The target is a Mov34/MPN/PAD-1 family protein from Cyanophyceae.

Target sequence: MMKASLTLQEHHYELLKELLQHDDGTEGAAYLLCGNSFIISDPWDRQEHHKFISYAVEKVPDEDVVSQSQLHITWKTDSFVKTLKQAKIRGLTVAIIHSHSDLLAFSEQDDLNEPDLVDLAKNRNGLDTNLLSLILMPSGEMIGRLSRKMCKV

Starting minibinder sequence: MKKDKQVLKVRKHYGPPLVIFIDVENEEEKEEVKKYWNKRDVDDKDLEIMVHFEPLEKEIVVYIFEKQQ

The two are predicted to dock like this:
């Protein structure tokens, strides 16, 4: 079974907090470009580890944002497509990060929206491309997940 | 409900890594450099090493972190 982890460098973490944490609790969104490394730590037990490291932070531009509140953020994919192109050129993996005001979990709406984003990433950057998804809380706590396969047929 | 999603363990690392840039001329050299540093990551228990190929500059970027609690 492959392990997956993201190491977030301190200055990227601080920038994400600055960009995503609003005093009024309004949700924000950003992209994180990540370097990736695939490690086989022991060929006999076939323990694999997919390591990601933060490389750059990109804000979702205001003109992409369709709506946002303390309960959601919705934005157009224009900047996501641009970020995917940059990531492909540089051999990076994209993470989509948004903030929640009070729930340290992916919501049902997050679950409904993610397949289209995963499929878009794979269609643009290749089937081997992963999409990472992250949530940032007011406390600074974070959770993450990744999808390795196309979600839609 | 999606059971095919994998948990991604997110860690914050305080303090800068040591960063090494290594120019590579071809695919063979790229793989040899990656193999060397991946072995160092396995062998050195006090360090966490990340190896990333940046194709625009034709270089391997090596991040070396001290492990944290």
């Amino acid at each position: 079974m492959m392990k997956a982890s993201l190491t977030l460098q301190e200055h990227h973490y601080e920038l994400l907090k600055e960009l995503l944490q609003h005093d009024d609790g309004t949700e924000g969104a950003a992209y994180l470009l990540c370097g990736n490394s695939f490690i086989i730590s022991d060929p006999w037990d076939r323990q694999e580890h997919h390591k990601f490291i933060s490389y750059a932070v990109e804000k979702v531009p205001d003109e992409d944002v369709v709506s946002q509140s303390q309960l959601h953020i919705t934005w157009k994919t224009d900047s996501f497509v641009k970020t995917l192109k940059q990531a492909k050129i540089r051999g990076l993996t994209v993470a989509i990060i948004h903030s929640h005001s009070d729930l340290l979990a992916f919501s049902e709406q997050d679950d409904l929206n993610e397949p289209d984003l995963v499929d878009l990433a794979k269609n643009r950057n290749g089937l081997d491309t992963n999409l990472l998804s992250l949530i940032l809380m007011p406390s600074g706590e974070m959770i993450g997940r990744l999808s390795r396969k196309m979600c839609k047929v | 409900m999606k059971k095919d999603k994998q948990v991604l363990k997110v860690r914050k690392h305080y303090g800068p890594p040591l960063v090494i840039f290594i120019d590579v001329e071809n695919e063979e050299e790229k793989e040899e450099v990656k193999k060397y540093w991946n072995k160092r990551d396995v062998d050195d228990k006090d360090l966490e090493i990340m190896v990333h190929f940046e194709p625009l500059e034709k270089e391997i970027v090596v991040y070396i972190f001290e492990k944290q609690q």

All structures and outcomes here are computed rather than measured, with each effect judged by comparing predicted interfaces.

Round 1. H52K appears to impair binding to the target in the prediction. The binder's His52, on a strand, rests against target Gly35, Tyr55 and Leu92. With lysine there, the binder cannot be placed reliably. A flexible chain may fill this site less well than a flat ring, and the starting design remains the current lead.

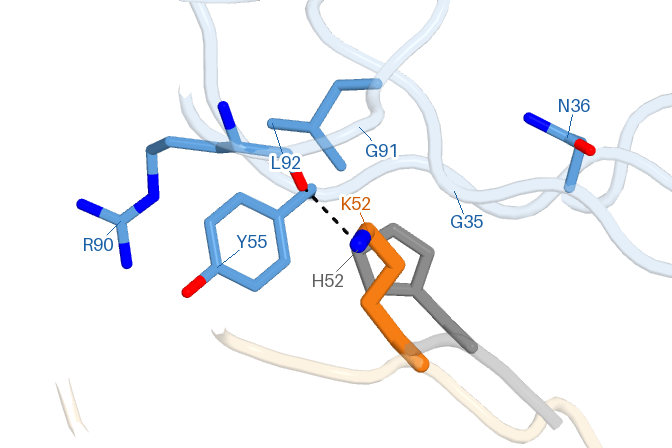
H52K near target Gly35, Tyr55 and Leu92, with the old side chain gray, the new one orange and target residues blue. Dashes in these pictures mark polar contacts in a single prediction; a bond that most other predictions lack is treated as absent in the text.

Round 2. With V10M + L56F applied, predicted binding is reduced. The binder's Val10 sits against target Met142, while its Leu56, in a loop, only grazes target Ile89. Both replacements are larger, and the modelled complex becomes uncertain. Crowding is possible, but the loss cannot be assigned to either mutation.

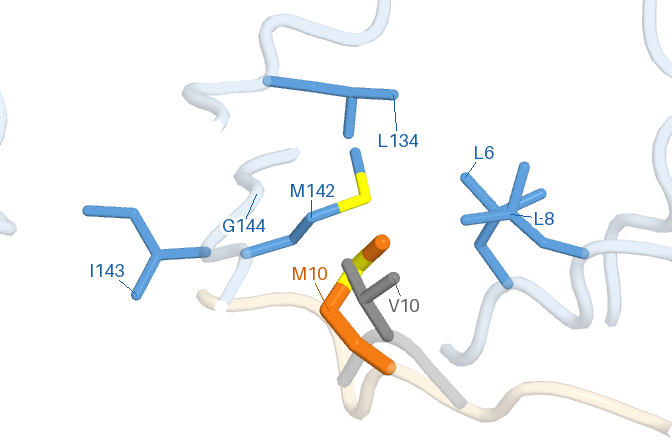
V10M beside target Leu6, Leu8, Leu134 and Met142.

Round 3. The predicted grip of the K12A + E54K variant loosens sharply. In the current lead, Lys12 lies along target Tyr13 and Glu54 forms a salt bridge with target Arg90. Alanine removes most of one side chain, and lysine reverses the charge facing Arg90. Either could explain why no dependable binding mode emerges.

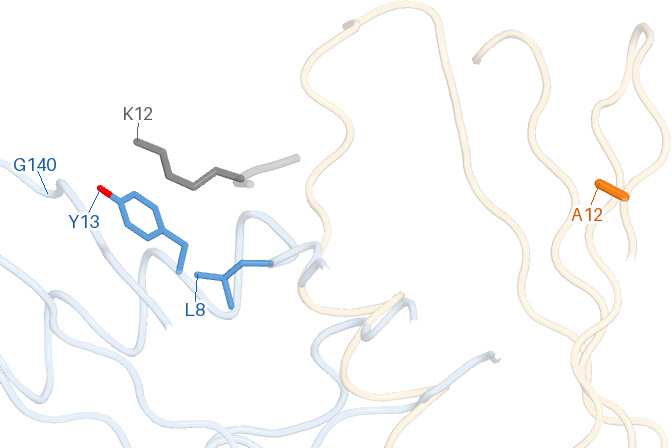
K12A, laid onto the earlier design's pose, with target Leu8, Tyr13 and Gly140.

Round 4. Relative to the current lead, K2R + H52R makes the modelled interaction neither stronger nor weaker. The binder's Lys2 has no steady partner, and Arg2 only brushes target Pro115. Arg52 keeps target Tyr55, gives up Gly35 and Leu92, and brings its positive charge near target Arg90. Its flat guanidinium group may imitate histidine better than lysine does, so charge alone seems not to explain round 1. The pair is not kept.

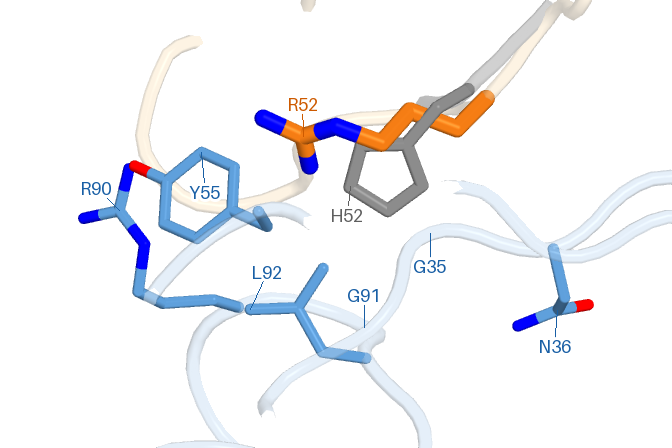
H52R among target Gly35, Tyr55, Arg90 and Leu92.

Round 5. Q6W + E48D vs. the current lead: much weaker in the prediction. The binder's Gln6 hydrogen bonds to target Arg148 and the backbone of Met2, and pairs backbone to backbone with Leu146. Its Glu48 forms a salt bridge with target Lys51. The variant has no trustworthy placement, perhaps because tryptophan cannot reproduce glutamine's polar bonds, or because the shorter aspartate reaches Lys51 poorly.

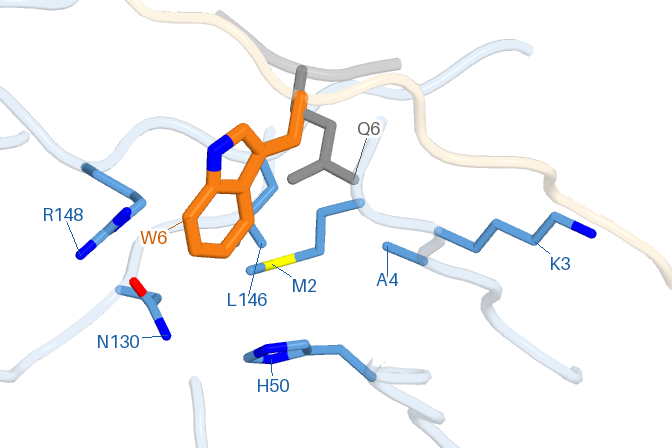
Q6W near target Met2, Leu146 and Arg148.

Round 6. For V42E + F53R, computed binding is about level with the current lead. On the binder's helix, Val42 touches target Ser41, whereas Glu42 leans on Ile39 and hydrogen bonds to the backbone of Ile40. Binder residue 53 only skims target Arg90 in either form. The binder's Lys45 picks up target Pro43 and Trp44, but its His52 loses Gly35 and its Tyr63 loses Ile53. These changes may cancel, and the lead stays.

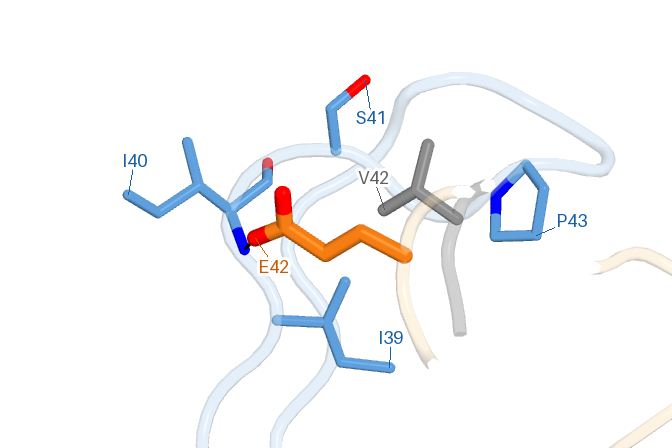
V42E beside target Ile39, Ile40 and Ser41.

Round 7. L8W + F53E appears to impair modelled binding severely, leaving the binder's position unresolved. Its Leu8 nestles among target Ala4, Ser5, Leu6, Phe52, Leu132, Gly144 and Arg145, with a backbone hydrogen bond to Gly144. Tryptophan is probably too large for this pocket. Binder residue 53 has little contact and tolerates arginine in round 6, which points toward L8W, though the glutamate is not cleared.

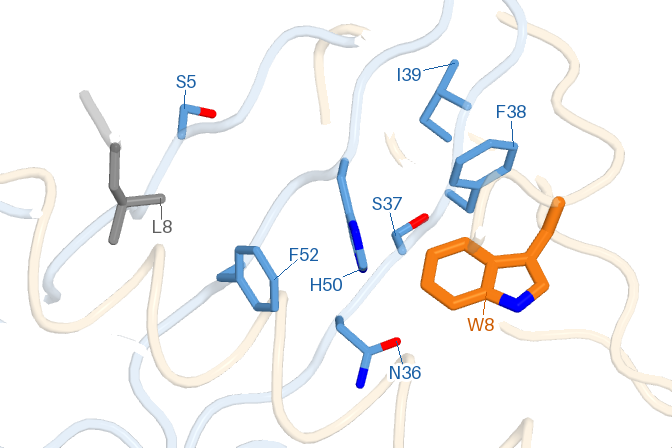
L8W, laid onto the earlier design's pose, with target Ser5, Phe38 and Phe52.

Round 8. With V10F applied, predicted binding is greatly reduced. This mutation stands alone, so the loss belongs to binder position 10. Valine fits against target Met142, whereas phenylalanine yields no credible complex. The neighboring binder residues pair with a target strand, and a bulky ring could push the two backbones apart.

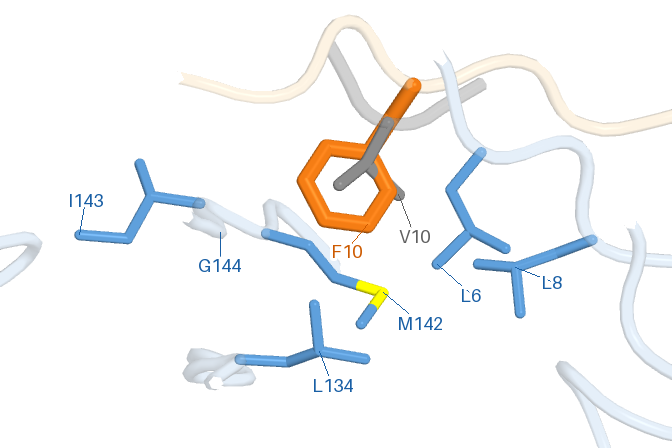
V10F near target Leu6, Leu8, Leu134 and Met142.

Round 9. The computed grip of the D41Y variant loosens. Asp41, on the binder's helix, forms a salt bridge with target Lys51. Tyrosine removes the charge and adds bulk, and the docking becomes uncertain. This suggests that the salt bridge is worth more here than extra aromatic surface.

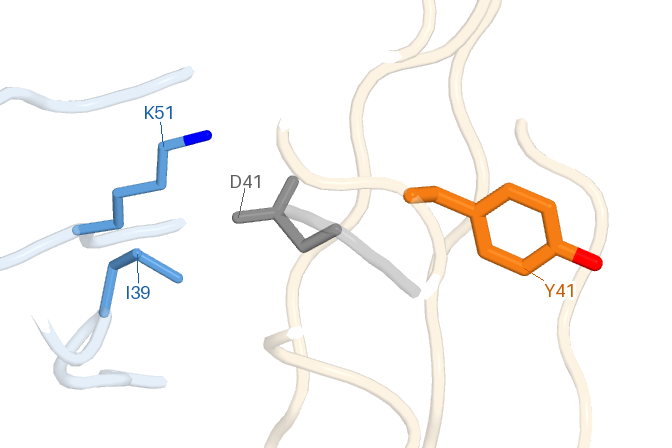
D41Y beside target Ile39 and Lys51.

Round 10. Relative to the current lead, V10L + F65V makes the predicted interaction far weaker, with no settled arrangement of the chains. The binder's Phe65 covers target Thr7 and Ile53, and valine would cover less. Leucine enlarges binder position 10, beside target Met142. The effects cannot be separated, but methionine, phenylalanine and leucine there all accompany losses, consistent with a site suited to small, strand-favoring valine.

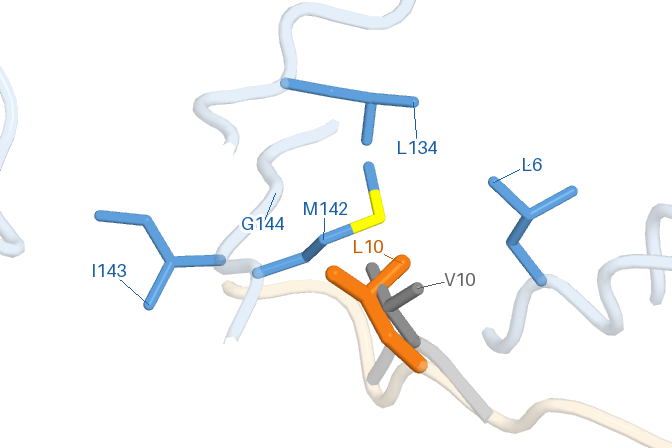
V10L near target Leu6, Leu134 and Met142.

Round 11. H13L vs. the current lead: stronger in the prediction. The binder's His13 makes only backbone hydrogen bonds, to target Leu8 and Glu10. Leu13 keeps these and adds side-chain contact with target Thr7, plausibly covering the threonine's nonpolar face. Elsewhere, binder Pro17 meets target Gln9 and binder Asn38 bonds to target Ser37, while some contacts fade, including binder Phe65 with target Ile53. The H13L variant becomes the current lead.

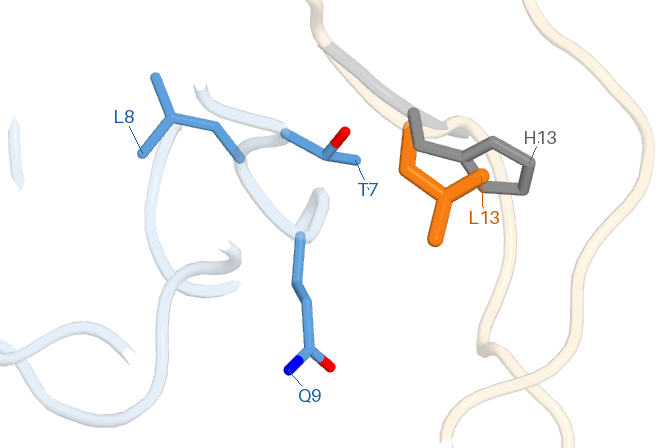
H13L alongside target Thr7, Leu8 and Gln9.

Round 12. For R11Q, modelled binding shows a large loss relative to the current lead. Like the binder's Arg11, Gln11 pairs with the backbone of target Leu6 and Leu8 and hydrogen bonds to Thr7, and it also rests against Thr7. Farther off, binder Pro17 loses target Gln9 and binder Phe65 loses Thr7, but other contacts form. The contacts do not explain so large a drop. Arg11 stays.

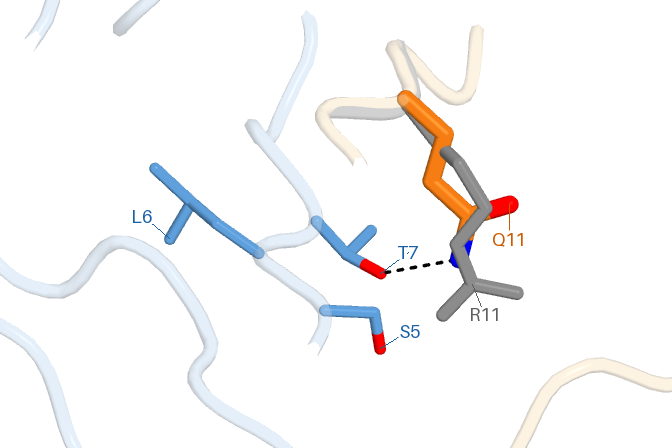
R11Q next to target Ser5, Leu6 and Thr7.

Round 13. K12R + P55I appears to impair predicted binding heavily, and the binder has no clear placement. Its Lys12 lies against target Tyr13 and its Pro55 against target Arg90. Arginine preserves the charge but has a broader tip, while replacing proline frees the loop's backbone. Either change could be responsible.

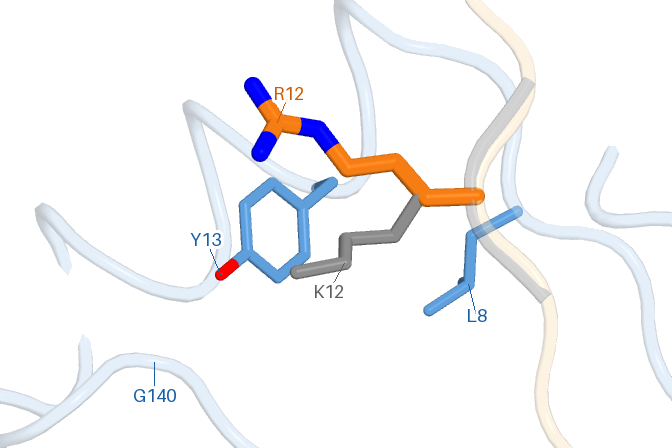
K12R near target Leu8, Tyr13 and Gly140.

Round 14. With Q6V + K12E applied, computed binding is greatly reduced and the complex is poorly defined. Valine at binder position 6 cannot make glutamine's side-chain hydrogen bonds to target Met2 and Arg148. Glutamate at binder position 12 shortens the chain lying along target Tyr13 and reverses its charge. Every variant at these positions fares badly, though each carries a second mutation.

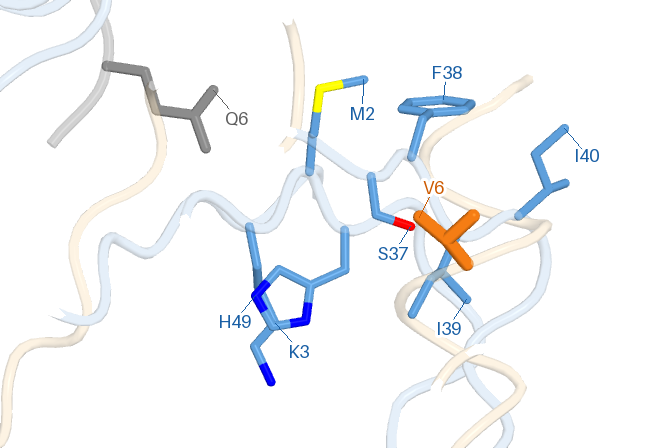
Q6V, laid onto the earlier design's pose, with target Met2, Lys3 and Phe38.

Round 15. The predicted grip of the L56F + K67R variant tightens. The binder's Phe56 rests on target Ile89, as Leu56 does in the current lead, but offers a broader nonpolar face. Binder Lys67 has no steady partner, whereas Arg67 reaches target Pro43, despite a like charge nearby at target Lys51. Binder Val42 also gains target Ile39. Neither mutation can be credited alone, though the result makes V10M the likelier cause of the loss in round 2. Both enter the current lead.

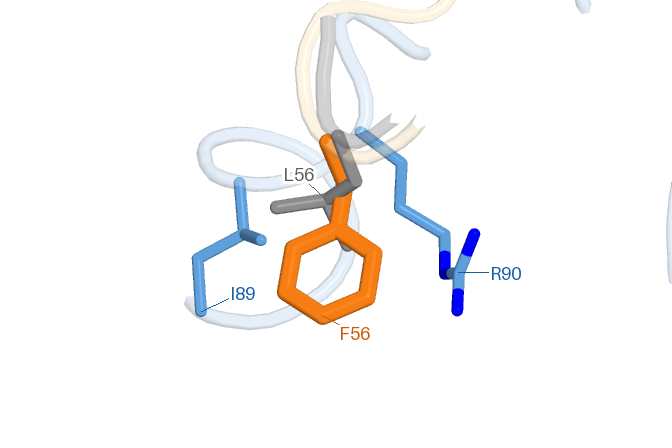
L56F beside target Ile89 and Arg90.

Round 16. Relative to the current lead, M50D + Y63M makes the modelled interaction stronger. The binder's Met50 spreads across target Asn36, Ser37, Lys51, Phe52 and Ile53. Asp50 gives up Asn36 and Phe52 but forms a salt bridge with Lys51. Binder Met63 keeps the tyrosine's contact with target Ile53 and adds Tyr55, while binder His52 gains hydrogen bonds to the backbone of target Asn36 and Arg90. Better charge pairing and a more pliable nonpolar side chain may both help, and the two are carried forward.

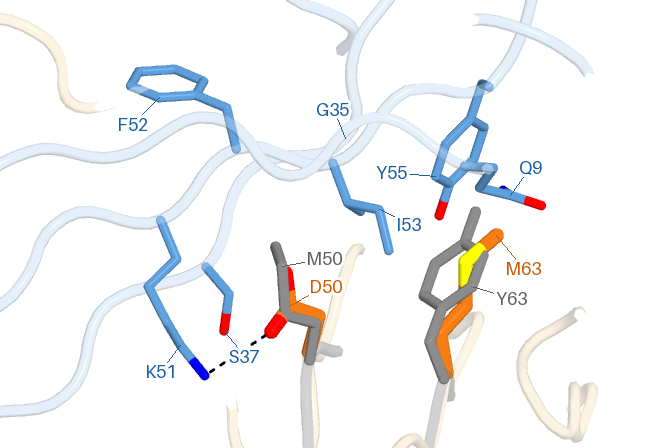
M50D + Y63M with target Ser37, Lys51, Ile53 and Tyr55.

Round 17. D50Y + E54D vs. the current lead: far weaker in the prediction. The binder's Tyr50 reaches target Thr7 and hydrogen bonds to it, but forfeits the salt bridge with Lys51. Binder Asp54 retains the glutamate's salt bridge with target Arg90. The backbone bond between binder Lys9 and target Ala4 also disappears. Lost charge and added bulk at position 50 are a plausible cause, although E54D may contribute. Neither is kept.

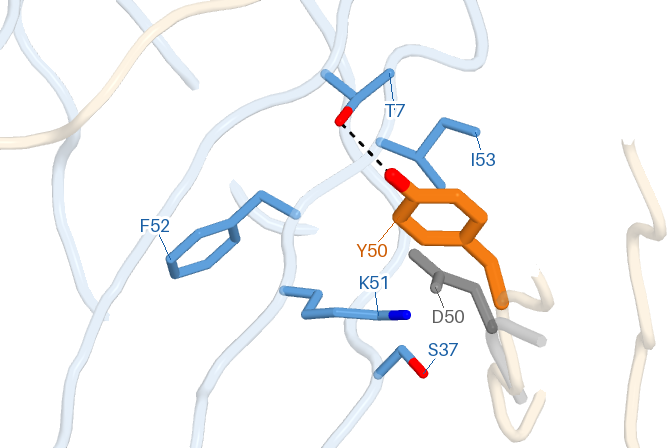
D50Y among target Thr7, Ser37, Lys51 and Ile53.

The best design overall comes from round 16 and carries H13L + M50D + L56F + Y63M + K67R. It is predicted to bind far better than the start, with a confidently modelled interface.

Final sequence: MKKDKQVLKVRKLYGPPLVIFIDVENEEEKEEVKKYWNKRDVDDKDLEIDVHFEPFEKEIVVMIFERQQ

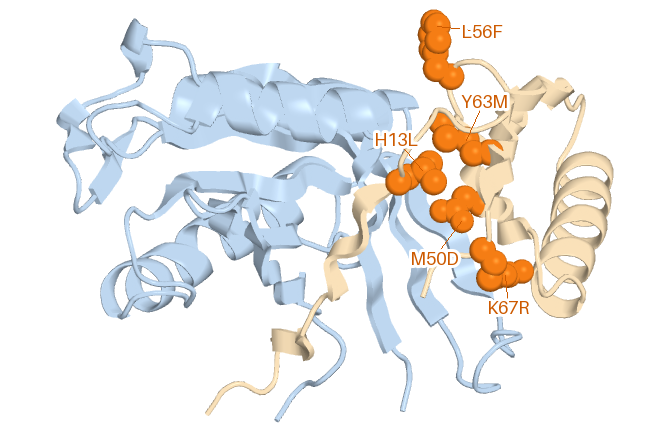
The whole final complex, with the target pale blue, the binder pale orange and side chains that differ from the start as orange spheres.

The predictions favor a binder that pairs its backbone with the target strand from Ala4 to Leu8, continuing to Glu10. Along this stretch the binder does best with polar Gln6 near target Met2 and Arg148, Leu8 in the pocket by target Phe52 and Leu132, and small Val10 against target Met142. They also favor long, basic Arg11 and Lys12, and nonpolar Leu13 over target Thr7.

Across the rest of the interface, the predictions favor acids facing the target's basic residues: binder Asp41, Glu48 and Asp50 around Lys51, and Glu54 at Arg90. Binder His52 suits the site by target Gly35 and Tyr55. Nonpolar Met63 and Phe65 cover target Ile53, binder Pro55 and Phe56 meet target Arg90 and Ile89, and binder Arg67 reaches target Pro43 and Trp44. Many of these preferences rest on paired mutations and are tentative.

The clearest things to avoid in the binder, each computed to hurt on its own, are phenylalanine at 10, glutamine at 11, tyrosine at 41 and lysine at 52. Paired mutations also warn against enlarging Leu8, replacing Gln6 or Lys12, and giving up the salt bridges to target Lys51 and Arg90.